# An antibody Fv against a Tissierellia SEC-C domain-containing protein

Target sequence: MKIIETWRKKAENGSPEERNYFYAYYLEEEKKAYEKLLAQYPEGFEGTVAELAQHFDLDEDVLGGFLEGINDSLKEKLSVEELELNSHIKLDIDLHSLYYNMLGAKAKWLYELPEWDALLSKEEKMSIRSSFRQDTTLRSKKIGRNDPCPCGSGKKYKYCCME

Starting Fv, heavy chain (HC) and light chain (LC): VH: QVQLQESGPGLVKPSETLSLTCSVSGASDPYPKWIWIRQPAGKGLEWIGRFSRVSGATYNPSLRSRVTMSVDTSKNQFSLKLTSVTAADTAVYYCARTDLTLAALNFLQYWGQGTLVTVSS VL: DIQMTQSPATLSASVGDRVSITCRASQSLLMRFAWYQQKPGKAPKLLIYKLSNLASGVPSRFSGSGSGSEFTLTISSLQPDDFAIYYCQQSQGSSSTFGQGTKVEIK

Structure prediction before any mutation:
């Protein structure tokens, strides 16, 4: 079973209340995974998807969301659509891209993690934020709800950066 | 069938080190998490910590300064050491293990029978 | 550290009764919640994981429900095999914690 299909089954099905509860769960799991990832930087991760799940304490139903979300921040991108638990992957983080993409996702709970303080100076954070604002201004032309998200996640705009 | 068995001394003197080993038999998944739990007589369950080959150890904060866990994968053995014991450490000690599908959630599918450790002066 | 408080401490019931056990967490939990059953002289056994999923071999008379900080284990028709101590567990925090236990005994 592809891990992206397991994620979609949970994220897209059920009542609105069930999906909101699952998404709240995902955000907490995602936050914990990023806390660990930032704390061990520059060490990323290399191994199977199943080993990644064990390392970051991520259940199978959220792996697709996590890997899809981080993919545009990796030095070498994954083919997330093709991943299964036994697939071998490498998370080699581009640190500035990760911070930039967290800004694009409006993920305040992620870009405000205290673990960032050991990795980026205040000046570096402000520089990345200034670049993001400048890029967003240049890209303020109309983006359709079904267009690829400008943050590069591979998700449709309506699922990633809308609002 | 996966089976776990605790072994070690049943009596430990105060201030010494409690050492336990958990042996595993049966089919095993490649990425288990190993957990120690204890239960004083007539009381509830206390999580001591967990170990994973992939993610290392995480310990109960109240015990962290005194506890060490390790795994010998060649022998399928999971070990606990608890230093500077007192009478408050008297309990039944259980080893436990996740299965593959529950490992990321840290829920405990497999348990040993438990071994009583008494700390007596 | 997330504290787990169970109620009642002891529950007396008859075979055939519907019984419920409540577990309250000191912080909101999401899906990292489980129930265990422990019979005298035995190790605990996983009953329910991820709020409401029955573990392998657990009878359908057991069910779990709840959200936020309050969770319930229900036994729809109590059987002789169900007289035991029940524990809730959270695995959401950096360390895991169990509730104090609820003893279900014969009335």
């Amino acid at each position: 079973m592809k891990i992206i299909e397991t994620w979609r089954k949970k994220a897209e099905n059920g009542s609105p209340e069930e999906r909101n509860y699952f998404y709240a769960y995902y955000l907490e799991e995602e936050k914990k995974a990023y806390e660990k990832l930032l704390a061990q930087y520059p060490e990323g991760f290399e191994g199977t998807v199943a080993e990644l799940a064990q390392h970051f304490d991520l259940d199978e139903d959220v792996l697709g969301g996590f890997l899809e979300g981080i993919n545009d921040s990796l030095k070498e991108k994954l083919s997330v659509e093709e991943l299964e638990l036994n697939s071998h992957i490498k998370l080699d983080i581009d640190l500035h891209s990760l911070y930039y993409n967290m800004l694009g996702a409006k993920a305040k709970w992620l870009y405000e993690l205290p673990e960032w303080d050991a990795l980026l100076s205040k000046e570096e954070k402000m520089s990345i934020r200034s670049s993001f604002r400048q890029d967003t201004t240049l890209r303020s032309k109309k983006i359709g709800r079904n267009d690829p998200c400008p943050c590069g996640s591979g998700k449709k705009y309506k699922y990633c950066c809308m609002e | 069938q996966v089976q776990l068995q605790e072994s070690g001394p049943g009596l430990v003197k105060p201030s010494e080190t409690l050492s336990l080993t958990c042996s595993v038999s049966g089919a095993s998944d490649p990425y288990p998490k190993w957990i120690w739990i204890r239960q004083p007589a007539g009381k509830g369950l206390e999580w001591i910590g967990r170990f994973s080959r992939v993610s290392g150890a995480t310990y109960n904060p109240s015990l962290r300064s005194r506890v060490t866990m390790s795994v010998d994968t060649s022998k399928n053995q999971f070990s606990l050491k608890l230093t500077s014991v007192t009478a408050a450490d008297t309990a039944v000690y259980y080893c436990a293990r996740t299965d593959l599908t529950l490992a990321a959630l840290n829920f405990l599918q497999y348990w040993g029978q438990g071994t009583l450790v008494t700390v007596s002066s | 550290d997330i504290q787990m408080t169970q109620s009642p401490a002891t529950l007396s019931a008859s075979v055939g009764d519907r019984v419920s056990i409540t577990c309250r967490a000191s912080q909101s939990l999401l899906m990292r919640f489980a129930w265990y059953q422990q019979k005298p002289g035995k190790a605990p056994k996983l009953l329910i994981y991820k709020l409401s999923n029955l573990a392998s071999g657990v009878p359908s008379r057991f069910s779990g429900s709840g959200s936020g900080s309050e969770f319930t284990l229900t036994i729809s028709s109590l059987q002789p095999d169900d007289f035991a101590i029940y524990y809730c567990q959270q695995s959401q925090g950096s360390s895991s914690t169990f509730g104090q236990g609820t003893k279900v005994e014969i009335k």

The target was a SEC-C domain-containing protein from a Tissierellia bacterium. Nothing was measured: all structures were modelled, and each effect on binding was a computational judgment of the predicted interface. Numbering is sequential along each chain, and residues without an HC or LC prefix belong to the target.

The site had three parts. A helical face presented aromatic Y21, F22 and Y25 alongside A24, E28, E29 and K32. Another helix offered A50, E51, Q54 and H55, and led into an acidic stretch of D57, L58, D59, E60 and D61.

In the starting design, which was the first lead, CDR-L1 covered the aromatic face. HC Y31 and HC V54 lay against the E51 helix, while CDR-H3, HC K33 and LC K50 met the acidic stretch.

## The aromatic helix and the acidic stretch

Trial 1 combined HC L105->H, HC N106->Y and LC L30->N, and was predicted to be strongly deleterious. The variant had no reliable docked pose. In the lead, LC L30 had rested against Y21, A24, Y25 and E28, HC L105 had leaned on D59, and HC N106 had only grazed D57. A polar asparagine may have suited the aromatic face poorly, but its effect could not be separated from the two CDR-H3 mutations.

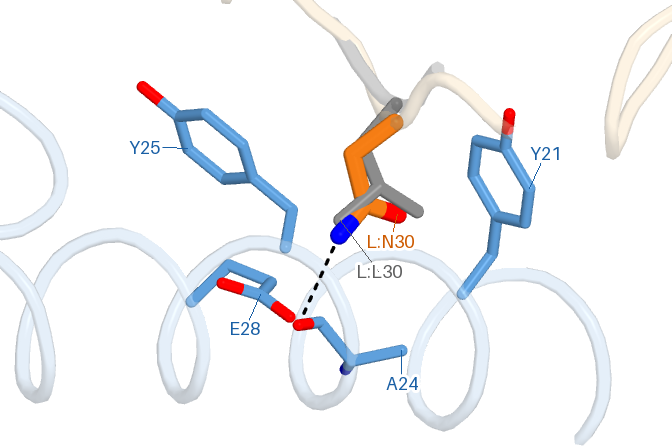
LC L30->N beside Y21, A24, Y25 and E28, with the old side chain gray, the new one orange and target residues blue. Dashes in these pictures mark polar contacts in a single prediction; the text follows the consensus of the predictions, so the two can differ.

Trial 2 made the single mutation LC Q92->R, which was predicted to improve binding. The glutamine had formed a backbone-mediated hydrogen bond with K32. The arginine instead made a salt bridge with E28, which probably outweighed the cost of sitting near the positive K32. Elsewhere, HC Y31 gained a backbone hydrogen bond to Q54, HC L100 reached A50 and HC A104 reached A53, while LC L29 lost its bond to Y21. This variant became the current lead.

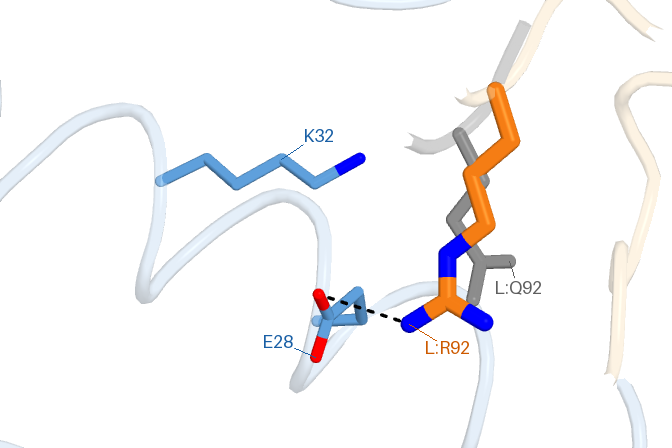
LC Q92->R with target residues E28 and K32.

In trial 3, HC V54->R, HC L105->Q and LC L30->R gave a much poorer predicted binder. The contacts did not explain this well. HC R54 kept the valine's partners and added F45, HC Q105 hydrogen-bonded to D59 and the L58 backbone, and LC R30 formed a salt bridge with E28, though it no longer lay against Y21. All three mutations replaced nonpolar side chains with polar ones, so the new bonds may not have repaid the cost of shedding water.

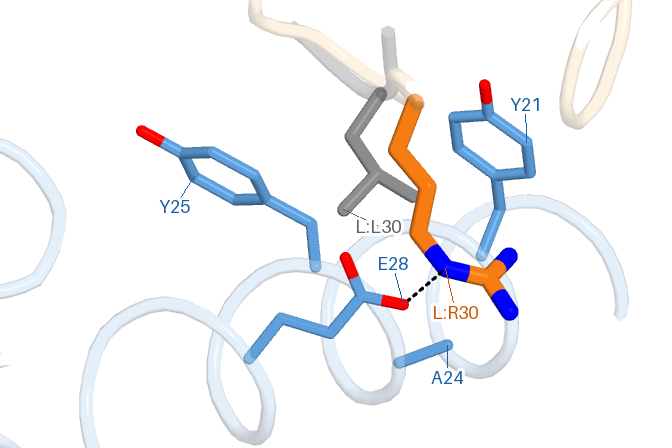
LC L30->R among Y21, A24, Y25 and E28.

Trial 4 brought together HC S55->A, HC A104->P and LC L51->A, and was predicted to impair binding severely. No dependable pose emerged. HC A104 had fitted against A53 and D57, LC L51 had contacted Y21, and HC S55 had just brushed Q54. Proline could have distorted CDR-H3, and alanine could have left Y21 less covered, but neither was tested alone.

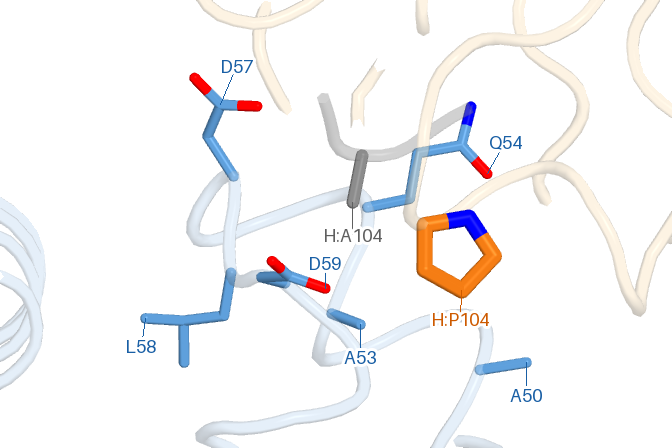
HC A104->P near A53, D57, L58 and D59.

HC L105->R, on its own in trial 5, was predicted to be highly deleterious. The leucine had sat against D59, and with arginine the complex could not be placed with confidence. A positive charge beside an acidic stretch was evidently not enough here, perhaps because the longer side chain did not fit where the leucine had.

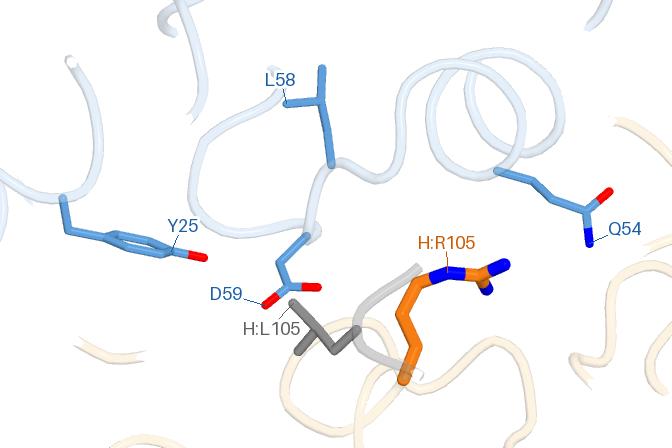
HC L105->R with Y25, Q54, L58 and D59.

Trial 6 reversed a charge with LC R32->E, and the result was a far poorer predicted binder. The arginine had made a salt bridge with E29 and a hydrogen bond to the D57 backbone, linking two parts of the site. Glutamate lost both and put a negative charge next to E29. Attraction turning into repulsion was the likely cause, and escaping the like charge of K32 did not make up for it.

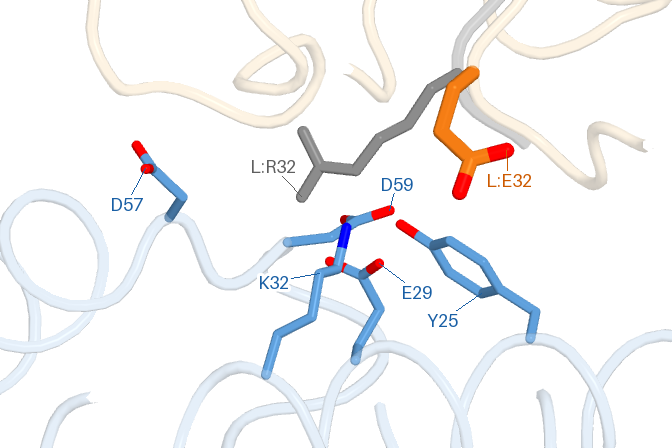
LC R32->E surrounded by Y25, E29, K32, D57 and D59.

## CDR-L1 and the heavy-chain contacts around E51 and Q54

Trial 7 introduced HC Y31->G, HC P32->Q and LC L30->I, which together were predicted to impair binding. HC Y31 had both lain against E51 and hydrogen-bonded to it, whereas glycine kept only the backbone bond to Q54. LC I30 still covered Y21, A24 and Y25 but fell short of E28. HC position 32 had no stable target contact with either residue. Losing the tyrosine was a plausible contributor, though it was not isolated.

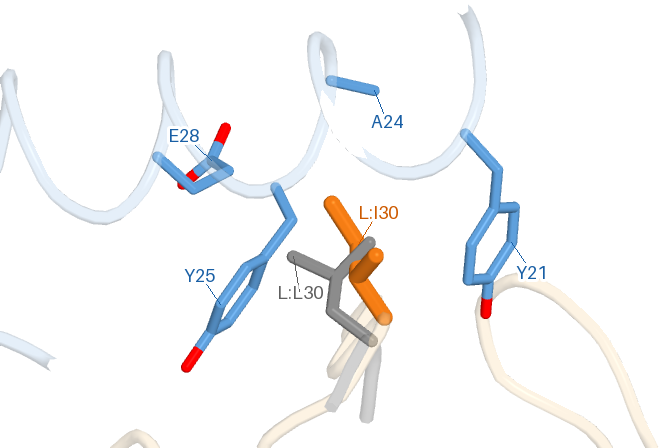
LC L30->I against Y21, A24, Y25 and E28.

The pair in trial 8, HC S52->T and LC M31->Y, was predicted to be beneficial. Threonine settled against Q54, which serine had scarcely reached. LC Y31 kept the methionine's partners, Y21, F22 and Y25, and its rigid ring may have matched that aromatic cluster better. HC N106 also gained a hydrogen bond to D57, and LC R32 a salt bridge with it. Both mutations were carried into the current lead, with the credit undivided.

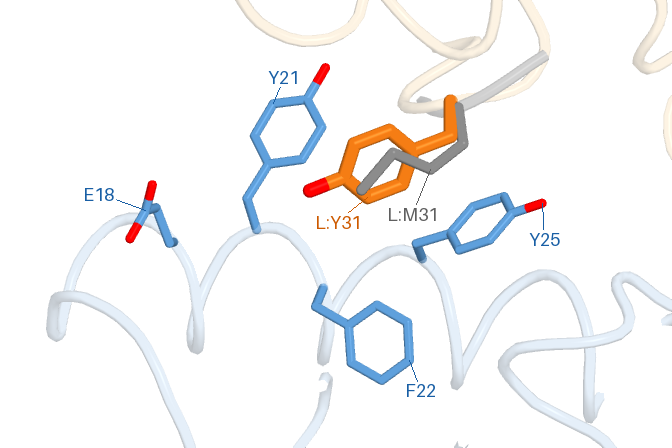
LC M31->Y beside E18, Y21, F22 and Y25.

Trial 9 paired HC L100->V with HC L105->R and produced a poorer predicted binder. The shorter valine lost contact with A50. HC R105 left D59 for a salt bridge with E60, and the HC N106 bond to D57 disappeared. HC R53 gained a salt bridge with E51, but the new ion pairs apparently did not compensate for what the two leucines had provided.

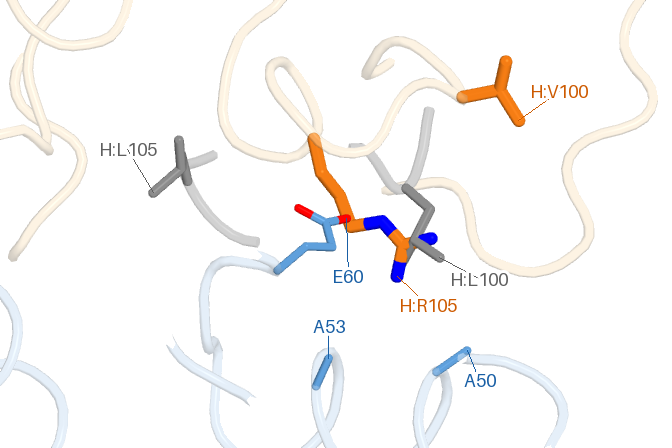
HC L105->R and HC L100->V with A50, A53 and E60, the old binder laid onto the new pose.

In trial 10, HC S55->V, HC A103->N and LC L30->F were predicted to improve binding. Valine made a nonpolar contact with H55, where serine had hardly touched the target. HC N103 hydrogen-bonded to D59 and D61 and lay along E60, whereas the alanine had made no consistent contact. LC F30 preserved the backbone bond to Y21 and spread over Y21, A24, Y25 and E28, as a broad ring could on this face. HC K33 lost its salt bridge with D57. Any of the three mutations could have driven the gain, and all entered the current lead.

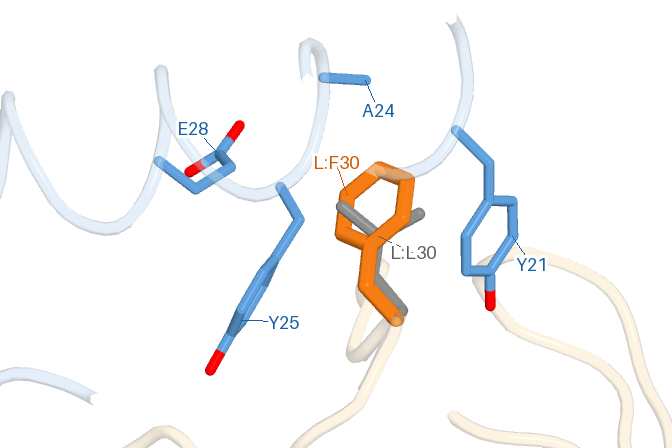
LC L30->F over Y21, A24, Y25 and E28.

## CDR-H3 along D57 to D61

Trial 11 combined HC L102->N with HC L105->R and was predicted to be neutral. Neither residue at HC position 102 held a contact with the target. HC R105 again exchanged D59 for a salt bridge with E60, and HC N106 again lost D57. The contacts did not show why the arginine was tolerated this time. The lead was unchanged.

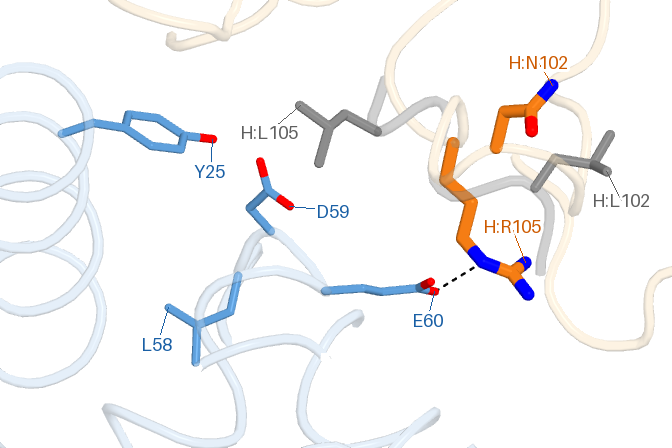
HC L105->R and HC L102->N near Y25, L58, D59 and E60.

Trial 12 made HC N103->D, HC L105->R and LC L29->I, a set predicted to be deleterious. Aspartate lost the asparagine's contacts with D59, E60 and D61, as expected of an acid facing other acids. HC R105 only skimmed E60, and LC I29 gave up a marginal contact with Y25. Around them, D59 swapped its LC K50 salt bridge for bonds with LC R32 and HC N106. Charge repulsion may have contributed, but the arginine confounded that reading.

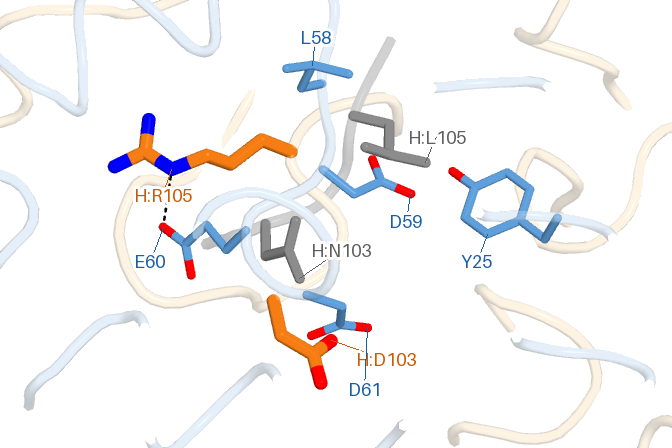
HC N103->D and HC L105->R with Y25, L58, D59, E60 and D61.

HC T52->S and HC N103->G, in trial 13, left predicted binding about the same. Serine largely withdrew from Q54, and glycine made none of the asparagine's contacts. Neither side chain therefore seemed essential, which hinted that LC Y31 in trial 8, and LC F30 or HC V55 in trial 10, had mattered more. The current lead kept HC T52 and HC N103.

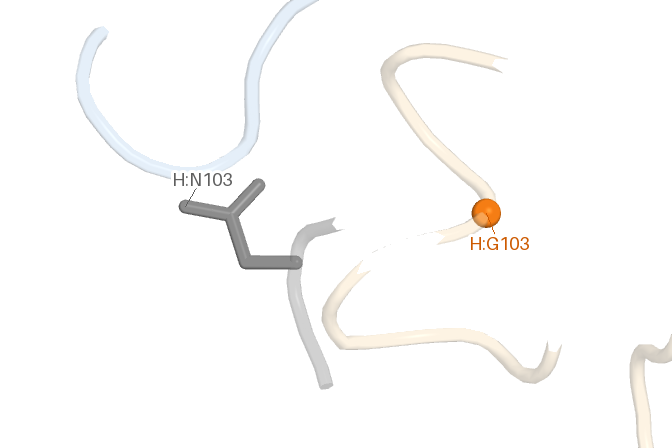
HC N103->G, with the old binder laid onto the new pose and no target residue close enough to be drawn.

## CDR-H1, CDR-L1 and CDR-H3 across the site

Trial 14 tested HC Y31->H, LC Y31->L and LC R32->Y, and gave a much poorer predicted binder. HC Y31 had hydrogen-bonded to T48 and E51 and covered A50, but histidine contacted only Q54. LC L31 retained all its aromatic partners. LC Y32 lay against Y25 and E28 and hydrogen-bonded to E29, yet could not replace the arginine's salt bridges with E29 and D57. That loss echoed trial 6, although the other mutations may have shared the cost.

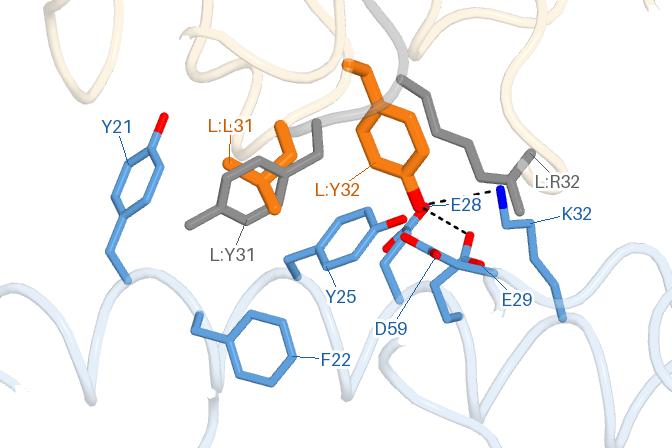
LC R32->Y and LC Y31->L among Y21, F22, Y25, E28, E29, K32 and D59.

Trial 15 applied HC L105->R alone to the current lead, and it was predicted to impair binding. The arginine lost the leucine's close contact with D59 and only brushed A53, Q54, L58, D59 and E60, with no salt bridge. The HC N106 bond to D57 was lost again. Across its trials, this arginine seemed unable to find a consistently useful position.

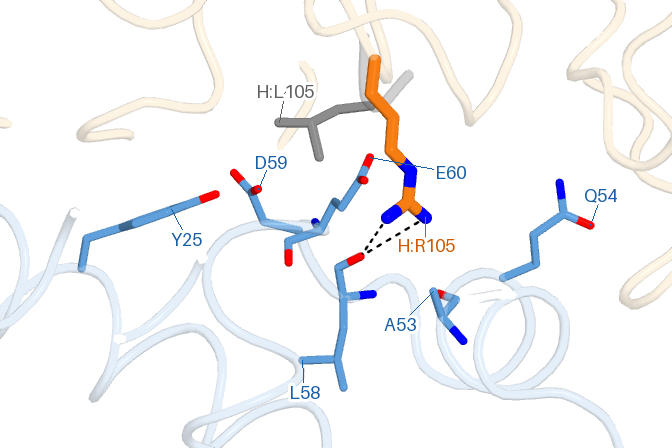
HC L105->R with Y25, A53, Q54, L58, D59 and E60.

In trial 16, HC Y31->V, HC V55->S and LC F30->V were predicted to be strongly deleterious. HC V31 still touched E51 and kept the backbone bond to Q54, but lost A50 and the hydrogen bonds to T48 and E51. HC S55 traded nonpolar contact with H55 for a hydrogen bond. LC V30 covered only Y21 and Y25 and lost the backbone bond to Y21. Shrinking side chains on both sides of the site probably left too little surface in contact.

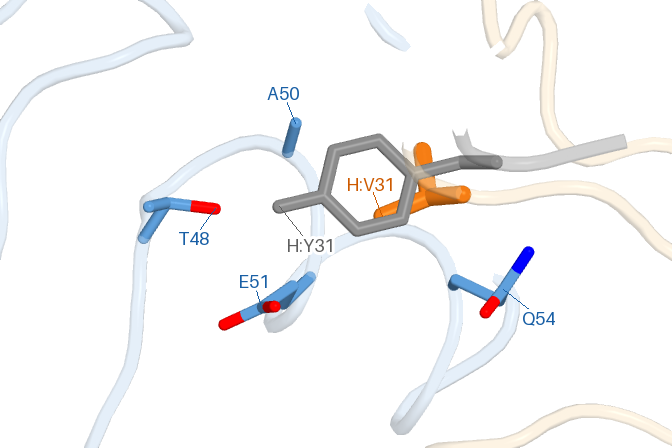
HC Y31->V beside T48, A50, E51 and Q54.

Trial 17, HC N106->G alone, was predicted to be neutral. Glycine dropped the hydrogen bond to D57 and made no lasting contact of its own. That bond thus appeared dispensable, and its loss was unlikely to explain the penalties seen with HC L105->R. The mutation was not kept.

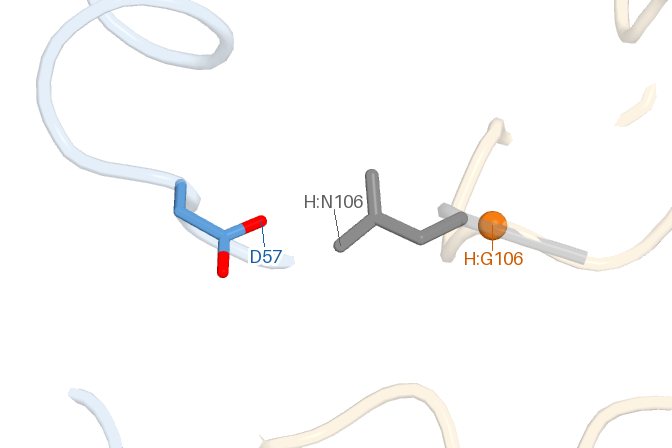
HC N106->G next to D57.

## What the target wants from a binder

The best design was the lead from trial 10, a far better predicted binder than the start, with a confidently modelled interface. It carried HC S52->T, HC S55->V, HC A103->N, LC L30->F, LC M31->Y and LC Q92->R.

Final Fv: VH: QVQLQESGPGLVKPSETLSLTCSVSGASDPYPKWIWIRQPAGKGLEWIGRFTRVVGATYNPSLRSRVTMSVDTSKNQFSLKLTSVTAADTAVYYCARTDLTLNALNFLQYWGQGTLVTVSS VL: DIQMTQSPATLSASVGDRVSITCRASQSLFYRFAWYQQKPGKAPKLLIYKLSNLASGVPSRFSGSGSGSEFTLTISSLQPDDFAIYYCQQSRGSSSTFGQGTKVEIK

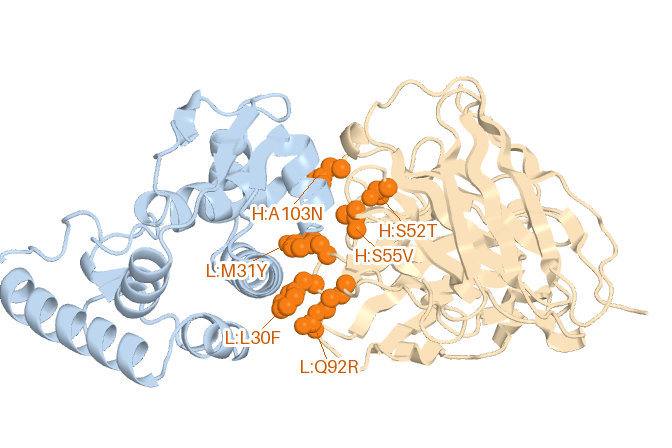
The whole final complex, with the target pale blue, the binder pale orange and side chains that differ from the start as orange spheres.

The predictions favored positive charge at particular positions. The clearest evidence, from single mutations, supported LC R32, which bridged E29 and D57, and LC R92, which paired with E28. They also favored broad aromatic side chains at LC 30 and LC 31 over the Y21, F22 and Y25 face, tyrosine at HC 31 reaching T48 and E51, and valine at HC 55 against H55. Those preferences came from combined mutations and were less certain. Leucine was the preferred residue at HC 105, against D59, while the side chains of HC T52, HC N103 and HC N106 appeared optional.

The predictions argued against an acid at LC 32, and less firmly against one at HC 103, smaller residues at HC 31, or small or polar residues at LC 30. They also discouraged adding arginine merely because the site was acidic: at HC 105 it was neutral at best, even when it formed a salt bridge.